Researcher: The target is a DUF2267 domain-containing protein from Caulobacter, with this sequence: MRPDHFTDLFSDAALDRCGPAGLAEGERVLLWMLRQWAAARVLREEPGARLSKTAGALISPRLASAFILMMSAIEGQVRRPLRFSTPGCRSYVDDEQRLIVACGVSPASSEMADRLIEGLVIAPEAVTLMARYLNAALAQEGMALPMRLDEPVIGSAPLRPRTLH

The starting minibinder is: PPPPPLKTYPFVVRDSRLDDFLEFLAERGLESEVEDDAGDGRIIVSVTLDDDGDDSDVLYDLAEFMEENAREEFAAAAAA

The two are predicted to dock like this:
Amino acid sequence: MRPDHFTDLFSDAALDRCGPAGLAEGERVLLWMLRQWAAARVLREEPGARLSKTAGALISPRLASAFILMMSAIEGQVRRPLRFSTPGCRSYVDDEQRLIVACGVSPASSEMADRLIEGLVIAPEAVTLMARYLNAALAQEGMALPMRLDEPVIGSAPLRPRTLH
Amino acid sequence: PPPPPLKTYPFVVRDSRLDDFLEFLAERGLESEVEDDAGDGRIIVSVTLDDDGDDSDVLYDLAEFMEENAREEFAAAAAA
Repeated sequence: MRPDHFTDLFSDAALDRCGPAGLAEGERVLLWMLRQWAAARVLREEPGARLSKTAGALISPRLASAFILMMSAIEGQVRRPLRFSTPGCRSYVDDEQRLIVACGVSPASSEMADRLIEGLVIAPEAVTLMARYLNAALAQEGMALPMRLDEPVIGSAPLRPRTLH
Repeated sequence: PPPPPLKTYPFVVRDSRLDDFLEFLAERGLESEVEDDAGDGRIIVSVTLDDDGDDSDVLYDLAEFMEENAREEFAAAAAA
């Protein structure tokens, strides 16, 4: 059974409260990068080039490379199209939440990170390894992700699929 | 001294990229084993890696390979 801690963080009520006050700085940057990748795919642009011009130029090339690695590995093994909100959305959806929390807990508990994303990808273990590299890159920039270790094991049923390909 | 930090991780690549991936791994002395067909033209390859490695050359090379693999996955999905 999922602990209420995670449900409170990502519930429907939390969607309106997940703006600047609901996410740490590193989590907002990660969400922004996720949406940059998704936008590139919608526009049929190269997402790696887009991330290099944005996160790479504005923050660090190491961060952009770590993110590109993780997202490329994810995209090659998704069980279904991932769901992302539009770039201007003040809240986030379940798939975004699972990826963000998985990245944050990956240094402390690869098992919890694996469980958060196992409904999204075929082989989560390599993805959570890459998530640890991504977390380290964010931490190097002073934007360490919170470790939300009390998060519940989320039920795997997707609510509303959103095709980005 | 601590136990070896090596661990085996499942990677997923397109079948059209499998030979190139195996060559990429062999050139770097990385142990691997083709495990299973994941369906839809995707192959699972177990790769033995340093669990806490921070080799930037390996990271950049792997990112470049996986980006190419993702491009082919996206193109295959668009063609369907």

Modeller: Every structure and binding outcome here is a computed prediction, not a measurement.

Researcher: What do the binder mutations Y9V and E67H do?

Modeller: Predicted affinity falls sharply. In strand 1, valine keeps target A126 and L129 but loses tyrosine's contact with E125 and hydrogen bond to R132. In helix 2, histidine removes a like charge near target E46, yet the pose shifts and binder M66 and A70 lose their packing. Either mutation could be responsible.

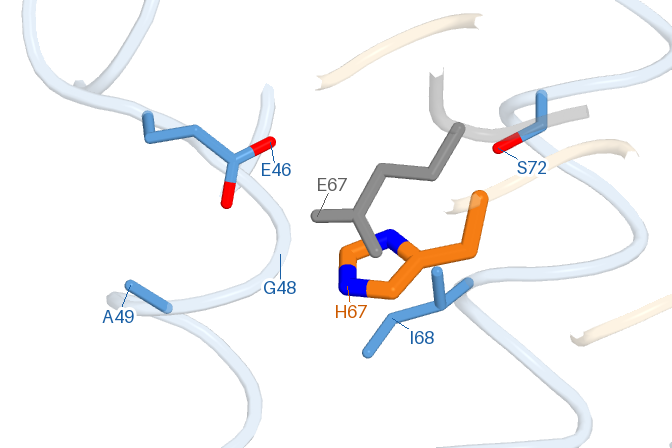
E67H beside target E46, G48 and I68, with the old side chain gray, the new one orange and target residues blue. Dashes in these pictures mark polar contacts in a single prediction; the text goes by what most predictions agree on, which may be fewer bonds.

Researcher: Back on the starting design, what about Y9S, D51E and A78D?

Modeller: They are predicted to impair binding. Loop residue E51 preserves the salt bridge to target R132, and D78 in helix 2 adds one to target R44. Serine, however, reaches only target A126, probably being too small and polar to cover L129.

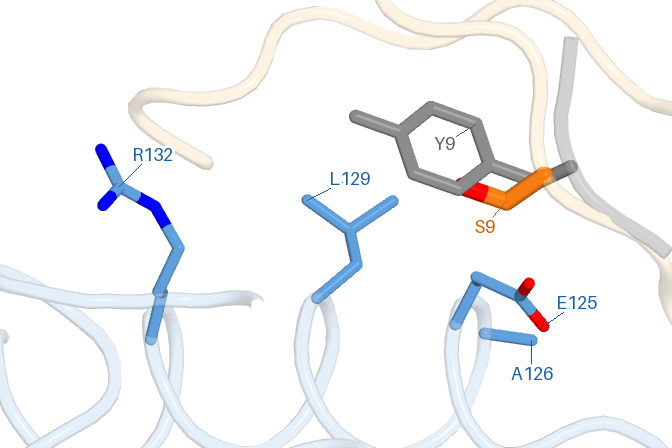
Y9S with target E125, A126, L129 and R132.

Researcher: And G53I with A77R?

Modeller: This candidate is expected to be a stronger binder and becomes the running best. In the loop, isoleucine trades glycine's backbone hydrogen bond to target Y133 for packing against that residue. R77 in helix 2 only grazes target E75, so the new nonpolar contact is the likelier explanation, though neither mutation appears alone.

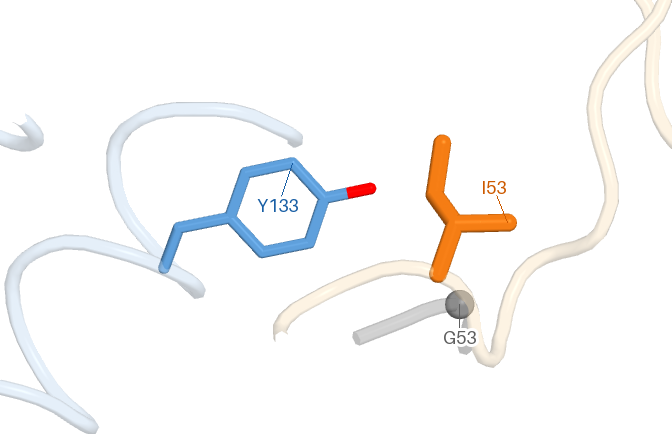
G53I beside target Y133.

Researcher: What happens on adding L49Y, R71Q and F74S?

Modeller: Predicted affinity falls. Tyrosine in strand 3 lies against target L129 and hydrogen-bonds to Y133. But in helix 2, glutamine gives up the salt bridge to target E46, and serine loses phenylalanine's contact with target R41. Those losses plausibly outweigh the gain.

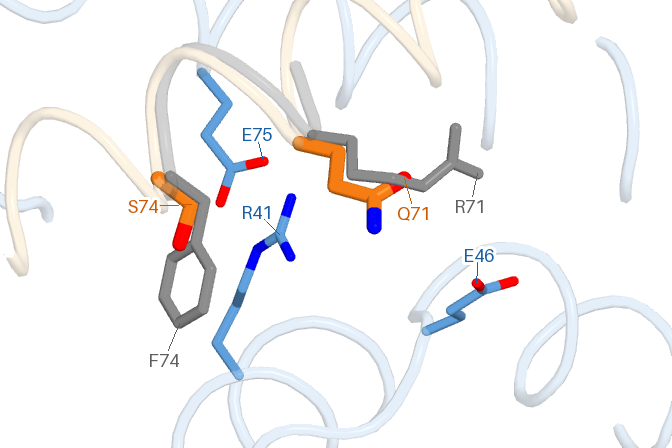
R71Q and F74S near target R41, E46 and E75.

Researcher: How about D51E, A63K and R71M?

Modeller: They are predicted to impair binding severely, leaving no reliable placement of the binder. In the running best, A63 in helix 2 sits against target L69, where a long, charged lysine may not fit. Methionine also cannot form R71's salt bridge to target E46, while D51 had only brushed target R132.

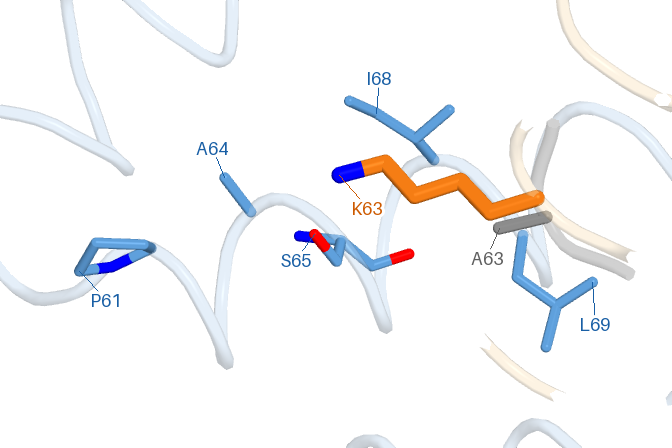
A63K laid onto the earlier design's pose, near target S65, I68 and L69.

Researcher: And P10A, N69L and F74N?

Modeller: The candidate is expected to be a much weaker binder, with an uncertain pose. P10 in strand 1 had rested on target A123 and E125, and F74 on target R41, whereas N69 in helix 2 hardly reached target G76. Shrinking the first two may remove useful packing.

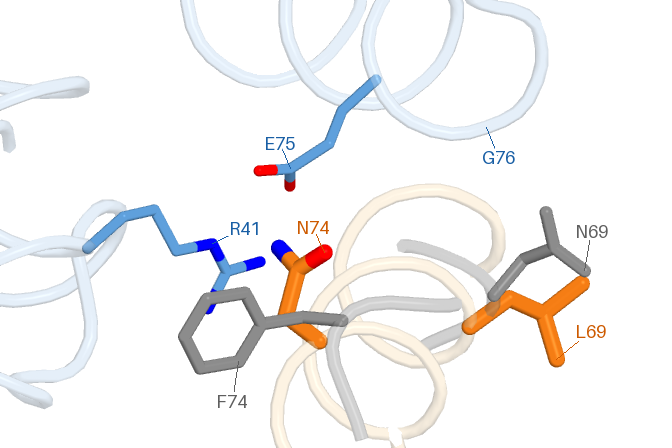
F74N and N69L laid onto the earlier design's pose, near target R41, E75 and G76.

Researcher: What do P10Y, F11A and A63D give?

Modeller: Predicted affinity drops steeply, and no convincing complex forms. Alanine removes the strand 1 ring that covered target A126 and M130, tyrosine adds bulk by target A123, and aspartate would put charge against target L69. Any of these could disturb a close nonpolar fit.

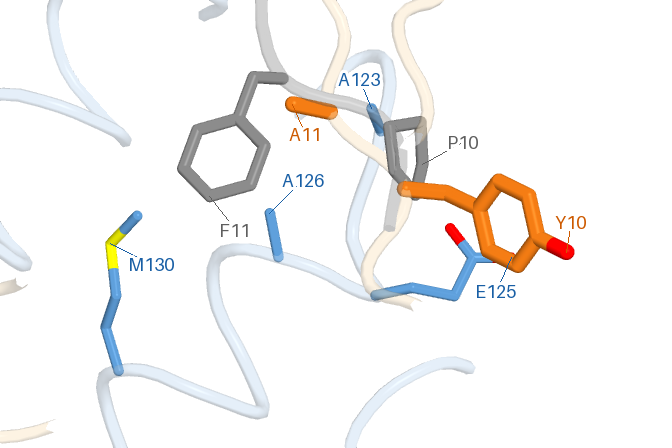
P10Y and F11A laid onto the earlier design's pose, with target A123, E125, A126 and M130.

Researcher: What about Y9V with F74R?

Modeller: The pair is predicted to impair binding greatly. Valine touches target E125 and A126 but misses L129 and R132. Arginine forms salt bridges to target E46 and E75, though it lies near the like-charged R41. Binder Y60 and L62 also lose target S65 and L69, respectively. The cost may lie in this overall loss of packing.

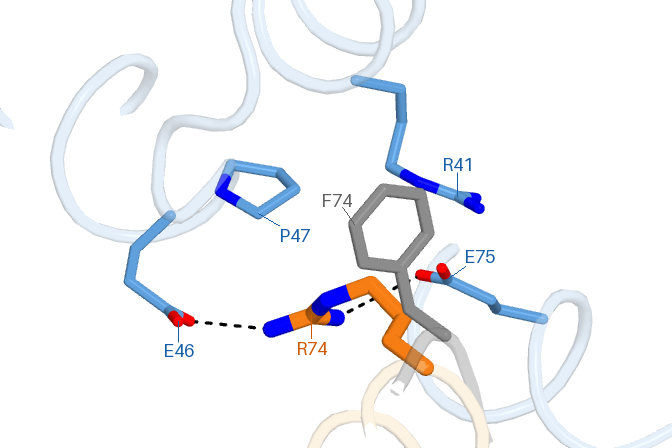
F74R among target R41, E46, P47 and E75.

Researcher: And R42L, S56D and F74R?

Modeller: Predicted affinity rises, making this the running best. D56 in helix 2 forms a salt bridge to target R62 where serine had no steady contact, and binder I53 and L59 now engage R62 too. Leucine in strand 3 gives up a hydrogen bond to the backbone of target V78, while R74 stays against target R41 despite their like charges. The contacts around R62 probably drive the gain.

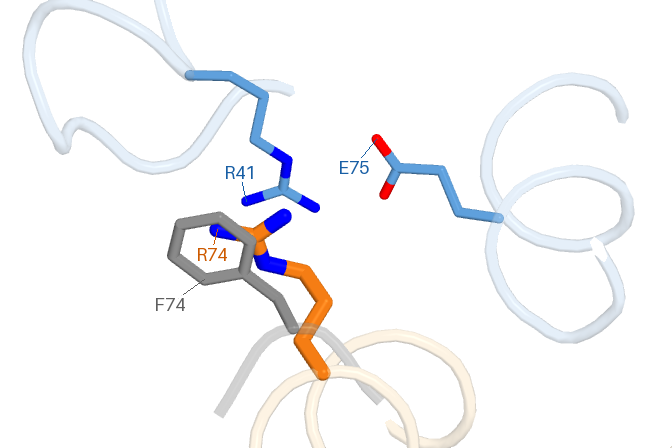
F74R beside target R41 and E75.

Researcher: From there, what do P10F, L62Q and E67I do?

Modeller: The result is expected to be a far weaker binder, and its placement is unclear. Phenylalanine may crowd proline's spot by target A123 and E125. In helix 2, polar glutamine replaces a leucine that touched target L69. Isoleucine removes the charge near target E46, evidently without compensating.

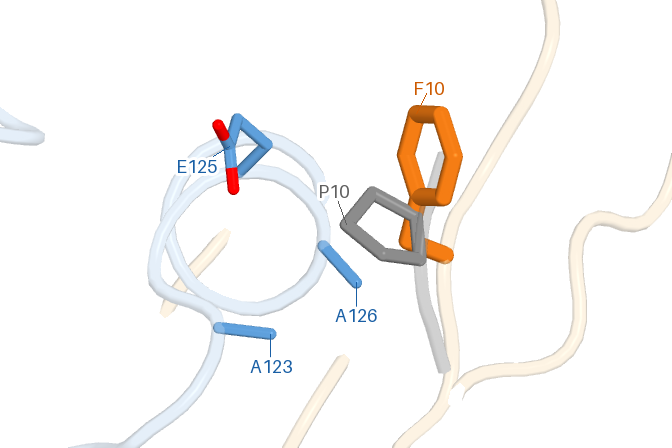
P10F laid onto the earlier design's pose, by target A123, E125 and A126.

Researcher: How do P10I, A63R and R74M fare?

Modeller: Predicted affinity falls heavily, with no trustworthy pose. Proline's compact ring is again gone from beside target A123, another charge replaces the alanine facing target L69, and methionine replaces the arginine against target R41. The repeated pattern suggests that binder positions 10 and 63 are restrictive, without isolating either.

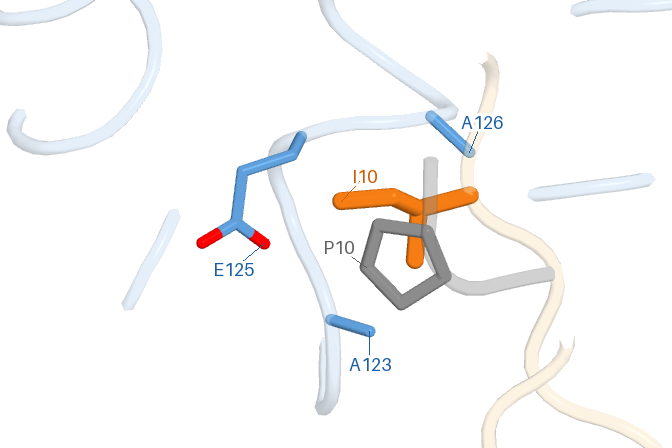
P10I laid onto the earlier design's pose, by target A123, E125 and A126.

Researcher: What about F11L, I53N and R77F?

Modeller: They are predicted to impair binding badly, and the docking becomes uncertain. Leucine offers less surface than phenylalanine to target A126 and M130, and asparagine is a more polar partner than isoleucine for target Y133. In the running best, R77 hydrogen-bonds to the backbone of target V78, which a phenylalanine side chain cannot do. Each could contribute.

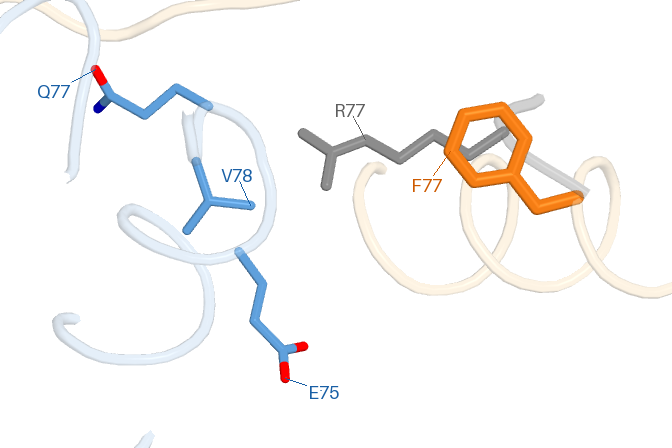
R77F laid onto the earlier design's pose, near target E75, Q77 and V78.

Researcher: And Y9W, D56E and L62R?

Modeller: This is expected to be a much weaker binder, without a dependable pose. Tryptophan may be too bulky for tyrosine's place over target A126 and L129. Glutamate keeps the charge that paired with target R62 but lengthens its reach, and arginine would bring charge to target L69.

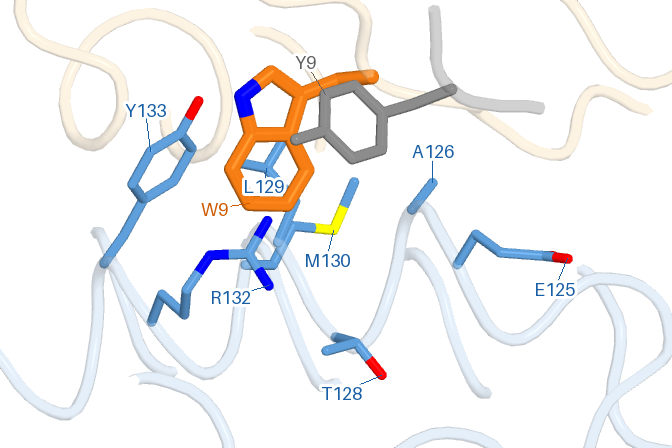
Y9W laid onto the earlier design's pose, near target E125, A126, L129 and R132.

Researcher: What comes of M66L, E73D and R74F, all in helix 2?

Modeller: Predicted affinity falls a long way. Leucine keeps target A73 but loses L69, the shorter aspartate no longer reaches target G76, and phenylalanine lies against target R41 and E75. The pose shifts, pulling binder I53 and L59 off target R62 and binder L62 off target L69. New contacts with target I122 and Y133 apparently cannot make up for that.

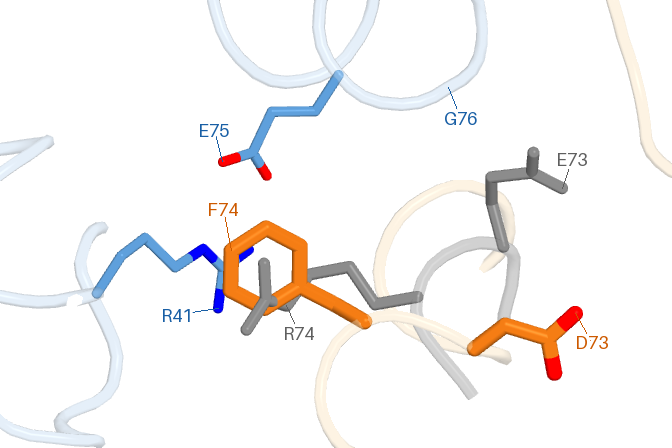
R74F and E73D near target R41, E75 and G76.

Researcher: And L49M with L62M?

Modeller: Predicted affinity is essentially unchanged, so the running best stays. The methionines take over the leucines' contacts, M49 with target L129 and M62 with target L69, while binder M66 moves from target A73 to S72. Both sites seem to accept a similar nonpolar side chain.

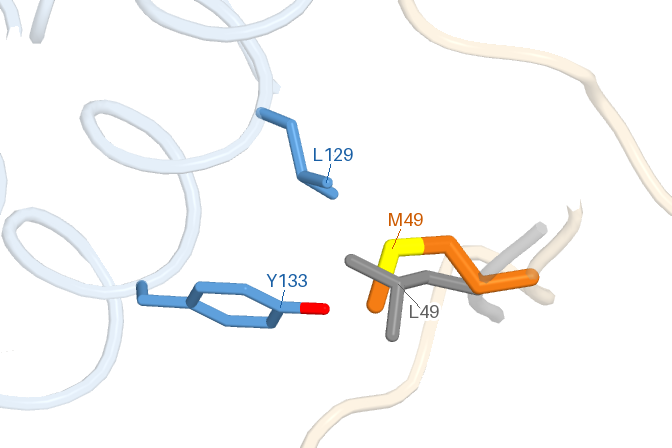
L49M beside target L129 and Y133.

Researcher: What do P5N, Y9V and D51V do?

Modeller: They are predicted to improve binding and are carried forward. V9 loses the hydrogen bond to target R132 but this time keeps E125, A126 and L129 together. V51 nestles against target L129 and R132, hydrogen-bonding to R132 through its backbone, and binder D52 takes over the salt bridge. Binder K7 gains a hydrogen bond to target S110, while loop position 5 stays without steady contact. The reworked loop may be why valine now suits position 9.

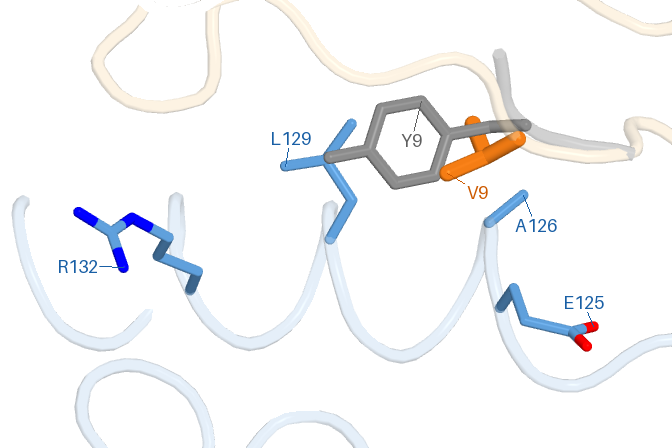
Y9V with target E125, A126, L129 and R132.

Researcher: Which design is best overall?

Modeller: That last one, which carries P5N, Y9V, R42L, D51V, G53I, S56D, F74R and A77R. It has a confidently modelled interface and is expected to be a much stronger binder than the start: PPPPNLKTVPFVVRDSRLDDFLEFLAERGLESEVEDDAGDGLIIVSVTLDVDIDDDDVLYDLAEFMEENAREERAARAAA

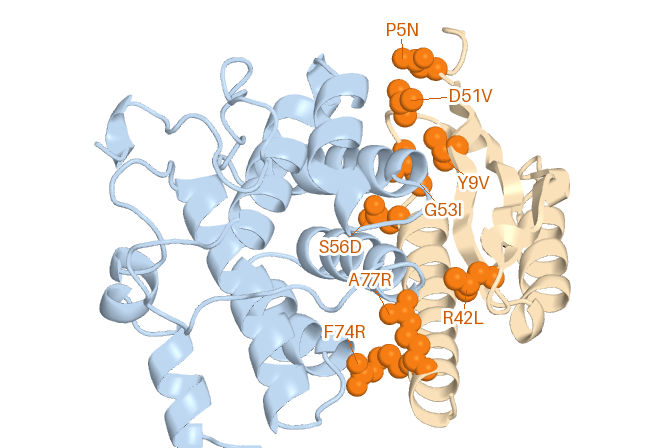
The whole final complex, with the target pale blue, the binder pale orange and side chains that differ from the start as orange spheres.

Researcher: What does this target want from a binder?

Modeller: The predictions favor nonpolar cover on two patches, though mutations came in groups, so single preferences are inferences. Binder V9, P10, F11, L49, V51 and I53 cover the target from A123 to Y133. Binder L62, A63 and M66 surround target L69, with methionine tolerated at 49 and 62.

Around those patches, they favor binder aspartates at 52 and 56 for target R132 and R62, and arginines at 71 and 77 for target E46 and the V78 backbone. Position 74 seems to want a large side chain against target R41. Valine at 9 and arginine at 74 each appear in both gains and losses, so context matters.

They argue against replacing binder P10, shrinking F11, putting polar or charged groups at 62 or 63, and adding salt bridges at the expense of central packing.